The target is a citrate lyase acyl carrier protein from the Asgard group.

Target sequence: MKIKKSAQAGSLESCDILISVEPNKQGSGVEINLDSPAYKQFGQQILEEIKEIVEKMNIQDVKIDAIDKGSLSYTIKARTETALLRASESEEDNE

Starting binder sequence: SKKKEEKFKPILKLLIKYGKDLKKKNKKIFDKVVKKIKSKIKSNPDETADKILDLIYMLGENLSSPSAKKVLKIARKQLKKIIKQ

The predicted pose of the binder on its target:
């Protein structure tokens, strides 16, 4: 699946995470920037959860900006998946 | 849009049914998200989709029965279809 446009999921509300995605240059890989009040303690875990969804969706080149406001793991995964779906090429458009 | 609202409703009803199997603390969190979805389902389809996927992940992490897993797979597939329209 390929990232074709910019898109977002989530919000800046308490207990949410705003995931913004955009295309990256072919071959540039996955670039993730994380802003979190819990960066020191949980930043690596948050980054790994975002990366897990990117890999599961078979995406090779994407820029992701994440603004965490105290979100839980299920929300991190849900927002990442939704943002990537919104930004991806629709397979149904090719048929 | 109004078309997306009609497609979200069956998914939400199905997830609420399985939400009854959550432990009390998780059920409270689940029900708060359901309330938020119902208040936004007509006016904000993007927020509705975001929060329906919250429910799917919550149920997937807390329910292990084969029937729940099959239903969540179906719900995710339907939600993906709505998101990509």
């Amino acid at each position: 699946m390929k990232i074709k446009k910019s898109a977002q999921a989530g919000s800046l509300e308490s207990c949410d995470i705003l995931i913004s995605v955009e295309p990256n240059k072919q071959g540039s890989g996955v670039e993730i920037n994380l802003d979190s009040p819990a960066y020191k303690q949980f930043g690596q875990q948050i980054l790994e959860e975002i990366k897990e969804i990117v890999e599961k969706m078979n995406i090779q080149d994407v820029k992701i900006d994440a603004i965490d406001k105290g979100s839980l793991s299920y929300t991190i995964k849900a927002r990442t998946e939704t943002a990537l779906l919104r930004a991806s090429e629709s397979e149904e458009d090719n048929e | 849009s109004k078309k997306k609202e009609e497609k979200f409703k069956p998914i939400l009803k199905l997830l609420i049914k399985y939400g009854k199997d959550l432990k009390k603390k998780n059920k409270k969190i689940f029900d708060k998200v359901v309330k938020k979805i119902k208040s936004k389902i007509k006016s904000n389809p993007d927020e509705t989709a975001d929060k329906i996927l919250d429910l799917i992940y919550m149920l997937g992490e807390n329910l292990s029965s084969p029937s729940a897993k099959k239903v969540l797979k179906i719900a995710r597939k339907q939600l993906k279809k709505i998101i990509k329209q």

All structures and binding effects here are computed predictions, and experiments might show otherwise.

In the first candidate, D46E + D50H, the predicted bond with the target is far weaker than in the starting design. No reliable pose emerges. Both original aspartates, in the binder's third helix, form salt bridges with target Arg86, and Asp50 also hydrogen-bonds to target Gly10 and Arg79. Lengthening one acid and removing the other plausibly disrupts this network. The starting sequence remains the working design.

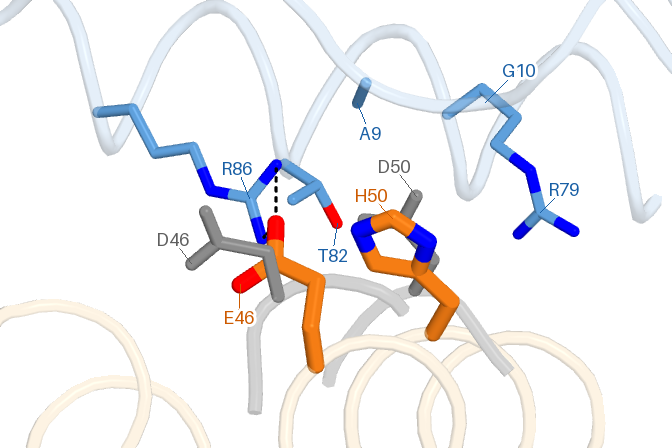
D46E + D50H near target Gly10, Arg79 and Arg86, with old side chains gray, new ones orange and target residues blue. The close-ups each come from a single predicted structure, whose polar contacts are dashed; the text goes by what most predictions agree on, which may be fewer bonds.

The modelled affinity conferred by Y57V + I82V roughly equals that of the working design. Valine at binder position 57 gives up tyrosine's hydrogen bond to target Glu81 but still packs against target Tyr74, Lys77 and Ala78, suggesting that nonpolar cover is the more important job. Binder position 82 makes no lasting contact either way. Neither swap is kept.

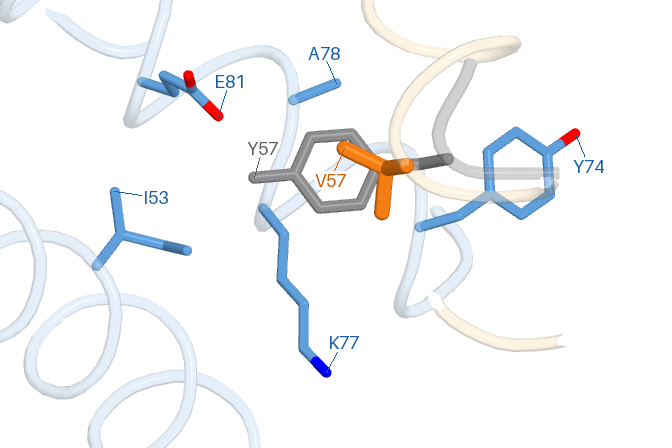
Y57V beside target Tyr74, Lys77, Ala78 and Glu81.

D50N + M58R yields a binder predicted to grip the target far less firmly, with no dependable pose. Asparagine preserves the shape of binder Asp50 but lacks the charge that pairs with target Arg86. Arginine puts a charge where binder Met58 lay against target Tyr74. Either could be responsible, and both are dropped.

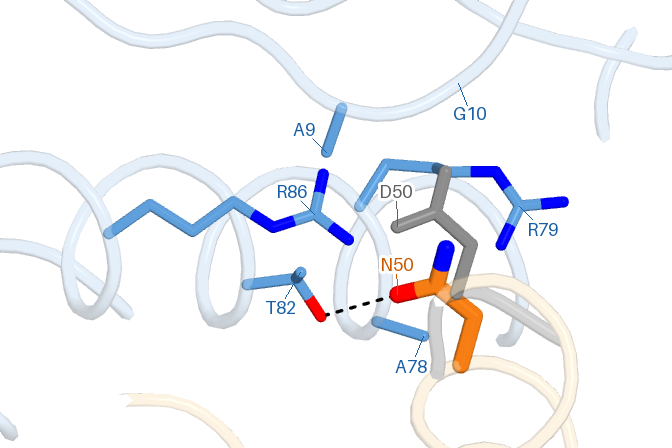
D50N near target Gly10, Arg79 and Arg86.

For I74K + K80Y, in the binder's fourth helix, the computed interface is far better than the working design's. Binder Lys80 only rested against target Leu85; tyrosine keeps that contact and adds packing and a hydrogen bond with target Glu81. This is the likelier source of the gain, since binder position 74 has no steady partner, though the swaps are not tested apart. This candidate becomes the working design.

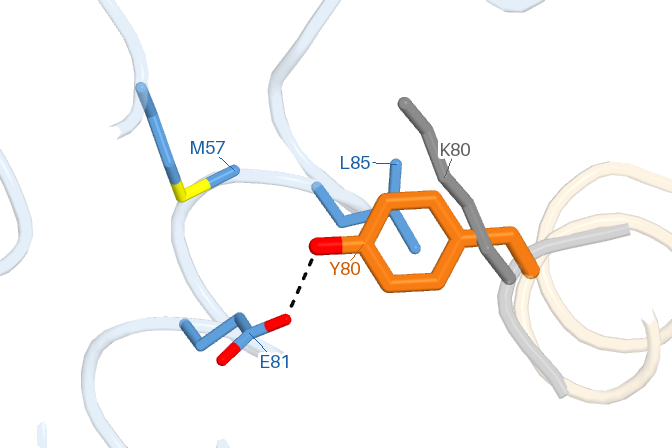
K80Y beside target Met57, Glu81 and Leu85.

Next, Y57S + K84L sharply lowers predicted binding, and the pose becomes uncertain. Serine is probably too small and polar to cover target Tyr74, Lys77 and Ala78 as binder Tyr57 does. Leucine's side chain cannot supply hydrogen bonds like those binder Lys84 makes to the backbone of target Leu85 and Ser88. The pair is discarded.

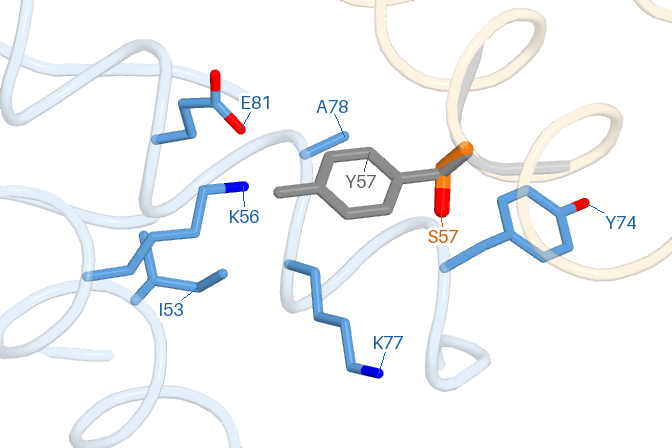
Y57S laid onto the earlier design's pose, near target Tyr74, Lys77, Ala78 and Glu81.

In the L53Y + K84R variant, the modelled bond is much weaker than in the working design. Binder Leu53 packs against target Ala78 and Glu81, and tyrosine extends this to Thr82 and Leu85. Binder Arg84 leaves target Leu85 for Glu89 and Ser90, while still bonding to Ser88. Meanwhile binder Tyr80 loses target Glu81, so the bulkier residues may be displacing a useful neighbor. Neither is retained.

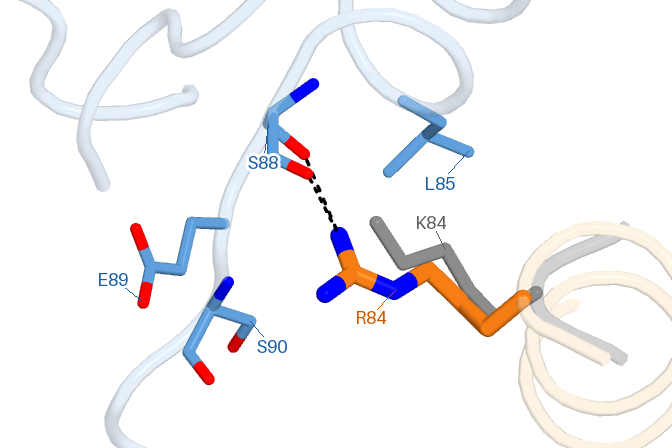
K84R beside target Leu85, Ser88, Glu89 and Ser90.

The affinity expected from D54M + R76K trails the working design's by a wide margin. Methionine at binder position 54 loses aspartate's salt bridge to target Arg79 and its packing on Tyr74, while binder Lys76 retains arginine's bridge to target Glu81. Binder Asp50 also loses its hydrogen bonds to target Gly10 and Arg79, hinting that the third helix sits differently. The working design stands.

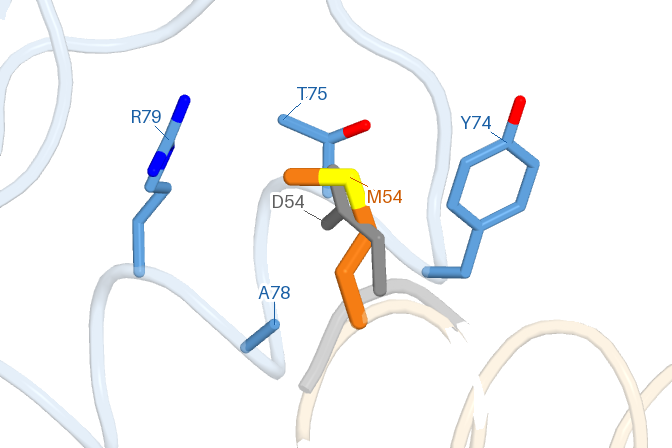
D54M among target Tyr74, Thr75, Ala78 and Arg79.

L53Q + Y57A gives a binder expected to hold the target far more loosely, and no convincing pose is found. These binder positions, a helical turn apart, both cover target Ala78. Making one polar and cutting the other to a methyl group presumably strips too much from the nonpolar center of the interface. The candidate is set aside.

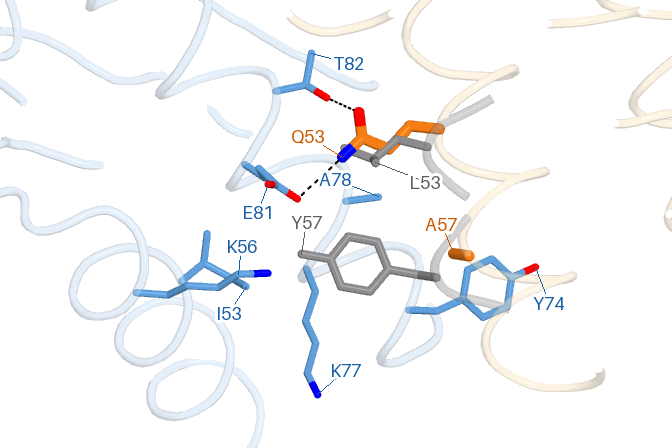
L53Q + Y57A near target Tyr74, Ala78 and Glu81.

With L53I + D54M, the predicted interface is far worse than that of the working design. Binder Ile53 keeps leucine's partners, and binder Met54 packs against target Tyr74, Thr75, Ala78 and Arg79 but forms no salt bridge. As in the previous methionine candidate at position 54, binder Asp50 loses its hydrogen bonds to target Gly10 and Arg79, which points toward crowding by the long side chain. Both swaps are left behind.

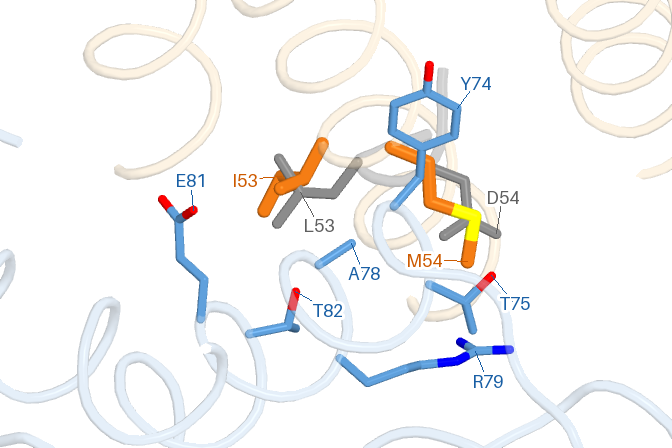
L53I + D54M beside target Tyr74, Thr75, Ala78, Arg79 and Glu81.

Here M58L + I83V keeps predicted binding about steady. Binder Leu58 lies against target Tyr74 as methionine did, and binder Val83 meets target Leu85 as isoleucine did. Both sites seem to tolerate a modest change of nonpolar shape. The working design is unchanged.

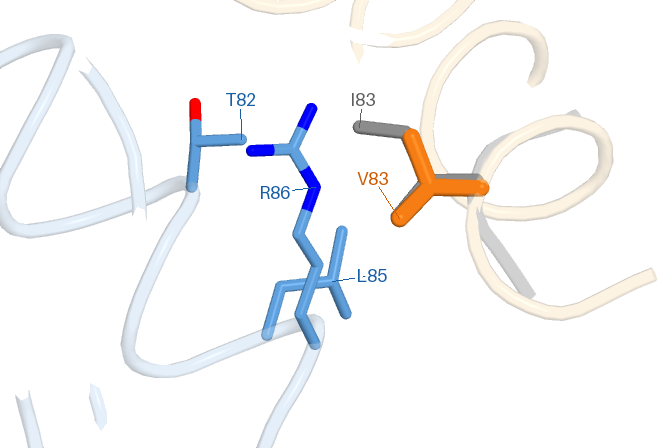
I83V near target Thr82, Leu85 and Arg86.

In the D54E + R76A variant, the computed bond is weaker than in the working design. Binder Glu54 preserves the bridge to target Arg79 and adds a hydrogen bond to Thr75. Alanine at binder position 76 escapes the like charge of target Lys56 but forfeits the bridge to Glu81. That loss may explain the decline, as may the longer acid. Neither swap goes forward.

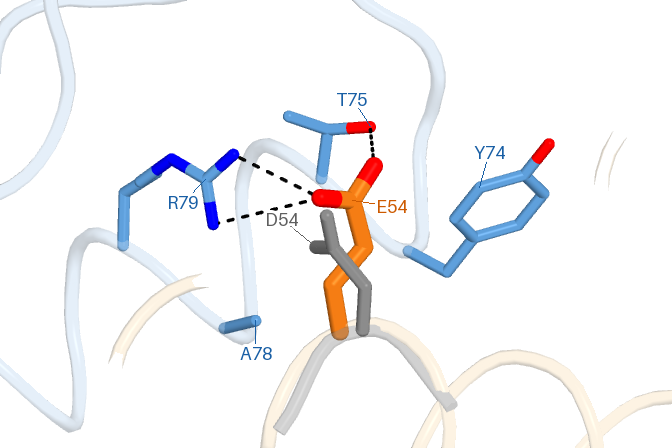
D54E beside target Tyr74, Thr75 and Arg79.

The predicted affinity of L53M + M58L exceeds that of the working design. The partners stay the same: target Ala78 and Glu81 for binder position 53, and target Tyr74 for binder position 58. Nearby, binder Ile29 gains packing on target Tyr74, and binder Tyr57 on target Ile53. Since M58L brought no gain alongside I83V, a better fit by flexible Met53 is plausible but unproven. This becomes the working design.

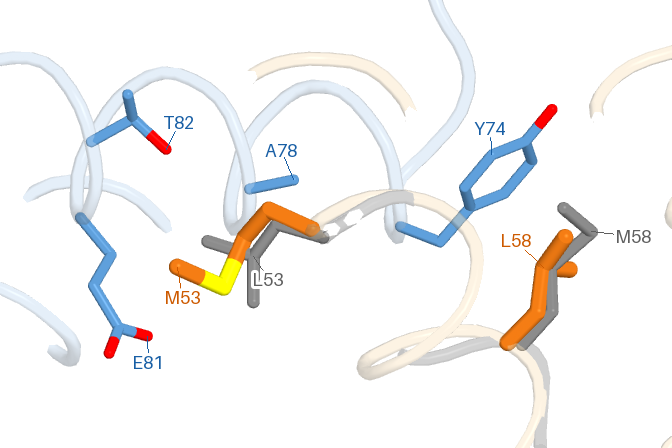
L53M + M58L against target Tyr74, Ala78 and Glu81.

R76K + I83Q produces a binder modelled to grip less firmly than the working design. Binder Lys76 still bridges to target Glu81 and now packs against it, while binder Tyr80 loses its hold on that glutamate. Binder Gln83 trades packing on target Leu85 for a hydrogen bond to Arg86, and binder Lys84 stops packing on that leucine too. The new contacts apparently do not repay these losses, and the pair is dropped.

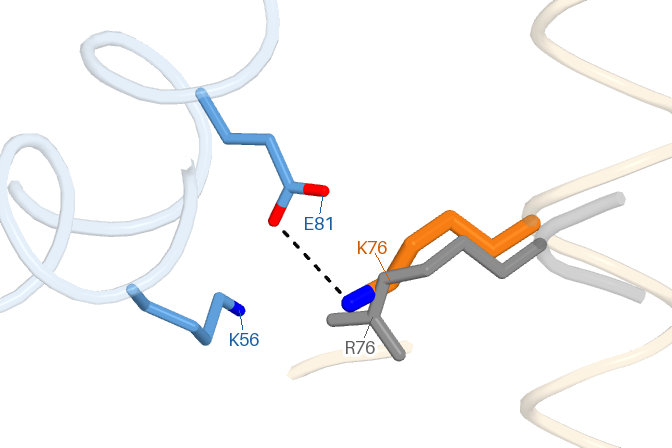
R76K near target Lys56 and Glu81.

For V33I + Y80R, the computed interface is about as good as the working design's. Binder Arg80 replaces tyrosine's hydrogen bond to target Glu81 with a salt bridge and still packs on Leu85, so a ring seems optional. In the binder's second helix, Ile33 reaches target Tyr74, which valine only grazed, but binder Ile29 loses that contact. Neither swap is adopted.

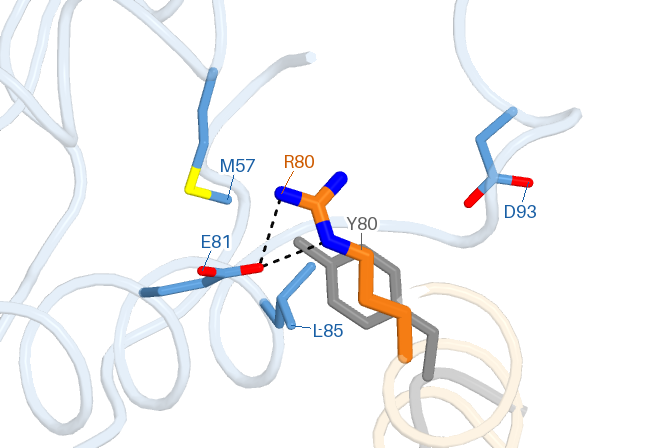
Y80R near target Glu81, Leu85 and Asp93.

D50E + K77L leaves expected binding essentially level. Binder Glu50 retains the salt bridge to target Arg86 and the hydrogen bonds to Gly10 and Arg79, suggesting that either acid can serve. Binder Lys77 only brushed target Glu95, so leucine there gives up little. The working design stays.

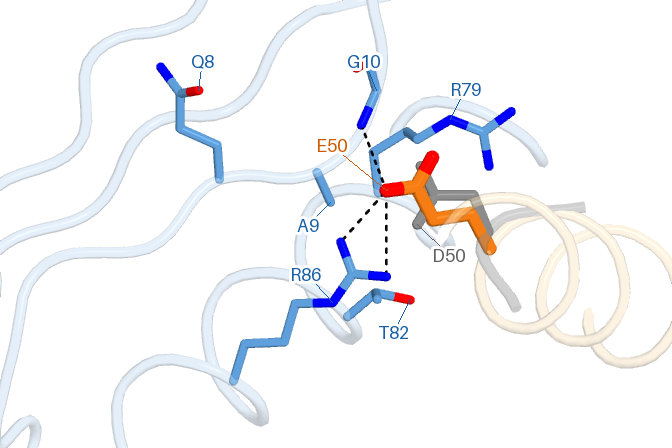
D50E among target Ala9, Gly10, Arg79 and Arg86.

In the D50Q + I83T variant, the predicted bond is weaker than in the working design. Binder Gln50 keeps the bonds to target Gly10 and Arg79, but offers Arg86 a neutral hydrogen bond in place of a salt bridge. The contrast with glutamate suggests that charge matters, although binder Thr83 also presents a more polar surface to target Leu85. Both are discarded.

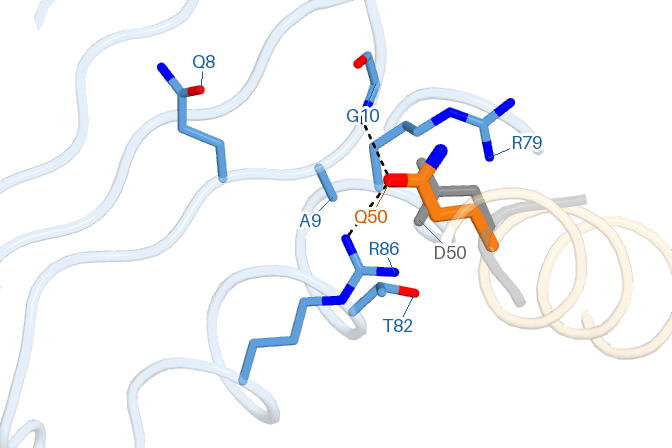
D50Q among target Gly10, Arg79, Thr82 and Arg86.

The affinity computed for D54A + Y57V about matches that of the working design. Binder Ala54 loses the polar links to target Thr75 and Arg79, and binder Val57 those to target Lys56 and Glu81, leaving only packing on Tyr74 and Ala78. The contacts do not explain why so much can go. The result does suggest that methionine's trouble at position 54 involves more than a missing salt bridge. The swaps are not kept.

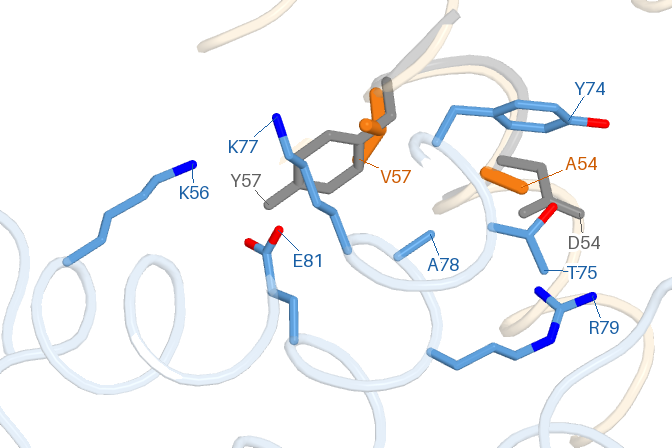
D54A + Y57V near target Tyr74, Ala78, Arg79 and Glu81.

D50T + R76K yields a binder predicted to hold the target less firmly than the working design. Short, neutral Thr50 on the binder hydrogen-bonds to target Arg86 but loses the salt bridge and the bonds to Gly10 and Arg79. Binder Lys76 keeps its bridge to target Glu81, making position 50 the likelier cause, though every candidate with Lys76 has fared worse. The pair is not retained.

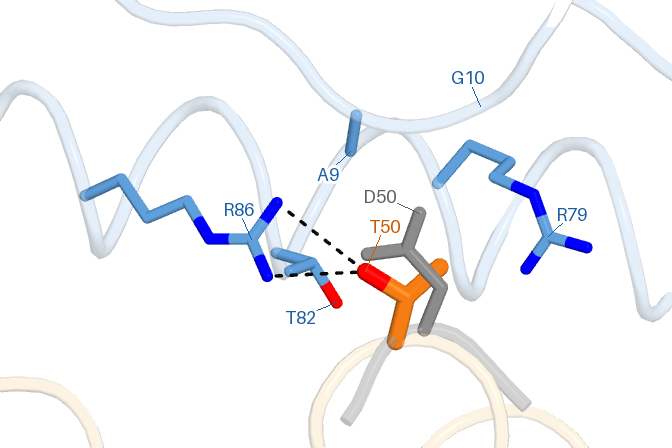
D50T near target Gly10, Arg79 and Arg86.

The best design overall carries L53M + M58L + I74K + K80Y. It has a confidently modelled interface and is predicted to bind far better than the start.

Final binder sequence: SKKKEEKFKPILKLLIKYGKDLKKKNKKIFDKVVKKIKSKIKSNPDETADKIMDLIYLLGENLSSPSAKKVLKKARKQLYKIIKQ

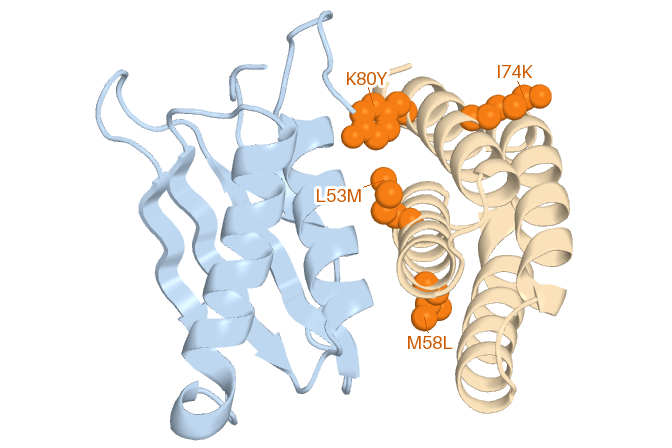
The final complex, with the target pale blue, the binder pale orange and side chains that differ from the start as orange spheres.

The predictions favor a binder that covers the target helix from Tyr74 to Arg86 with nonpolar groups and answers its charges. Facing target Arg86, they favor aspartate at binder position 46 and either acid at 50. Over target Tyr74 and Ala78, they favor methionine at binder position 53, tyrosine or valine at 57, leucine or methionine at 58, and a compact aspartate or alanine at 54. Around target Glu81 and Leu85, they favor arginine at binder position 76, tyrosine or arginine at 80, isoleucine or valine at 83, and lysine at 84.

Because the swaps come in pairs, the cautions are inferences. In the binder, the predictions argue against losing the acid at 50, placing tyrosine or glutamine at 53 or methionine at 54, shrinking 57 to serine or alanine, putting arginine at 58, making 83 polar, and replacing Arg76 or Lys84.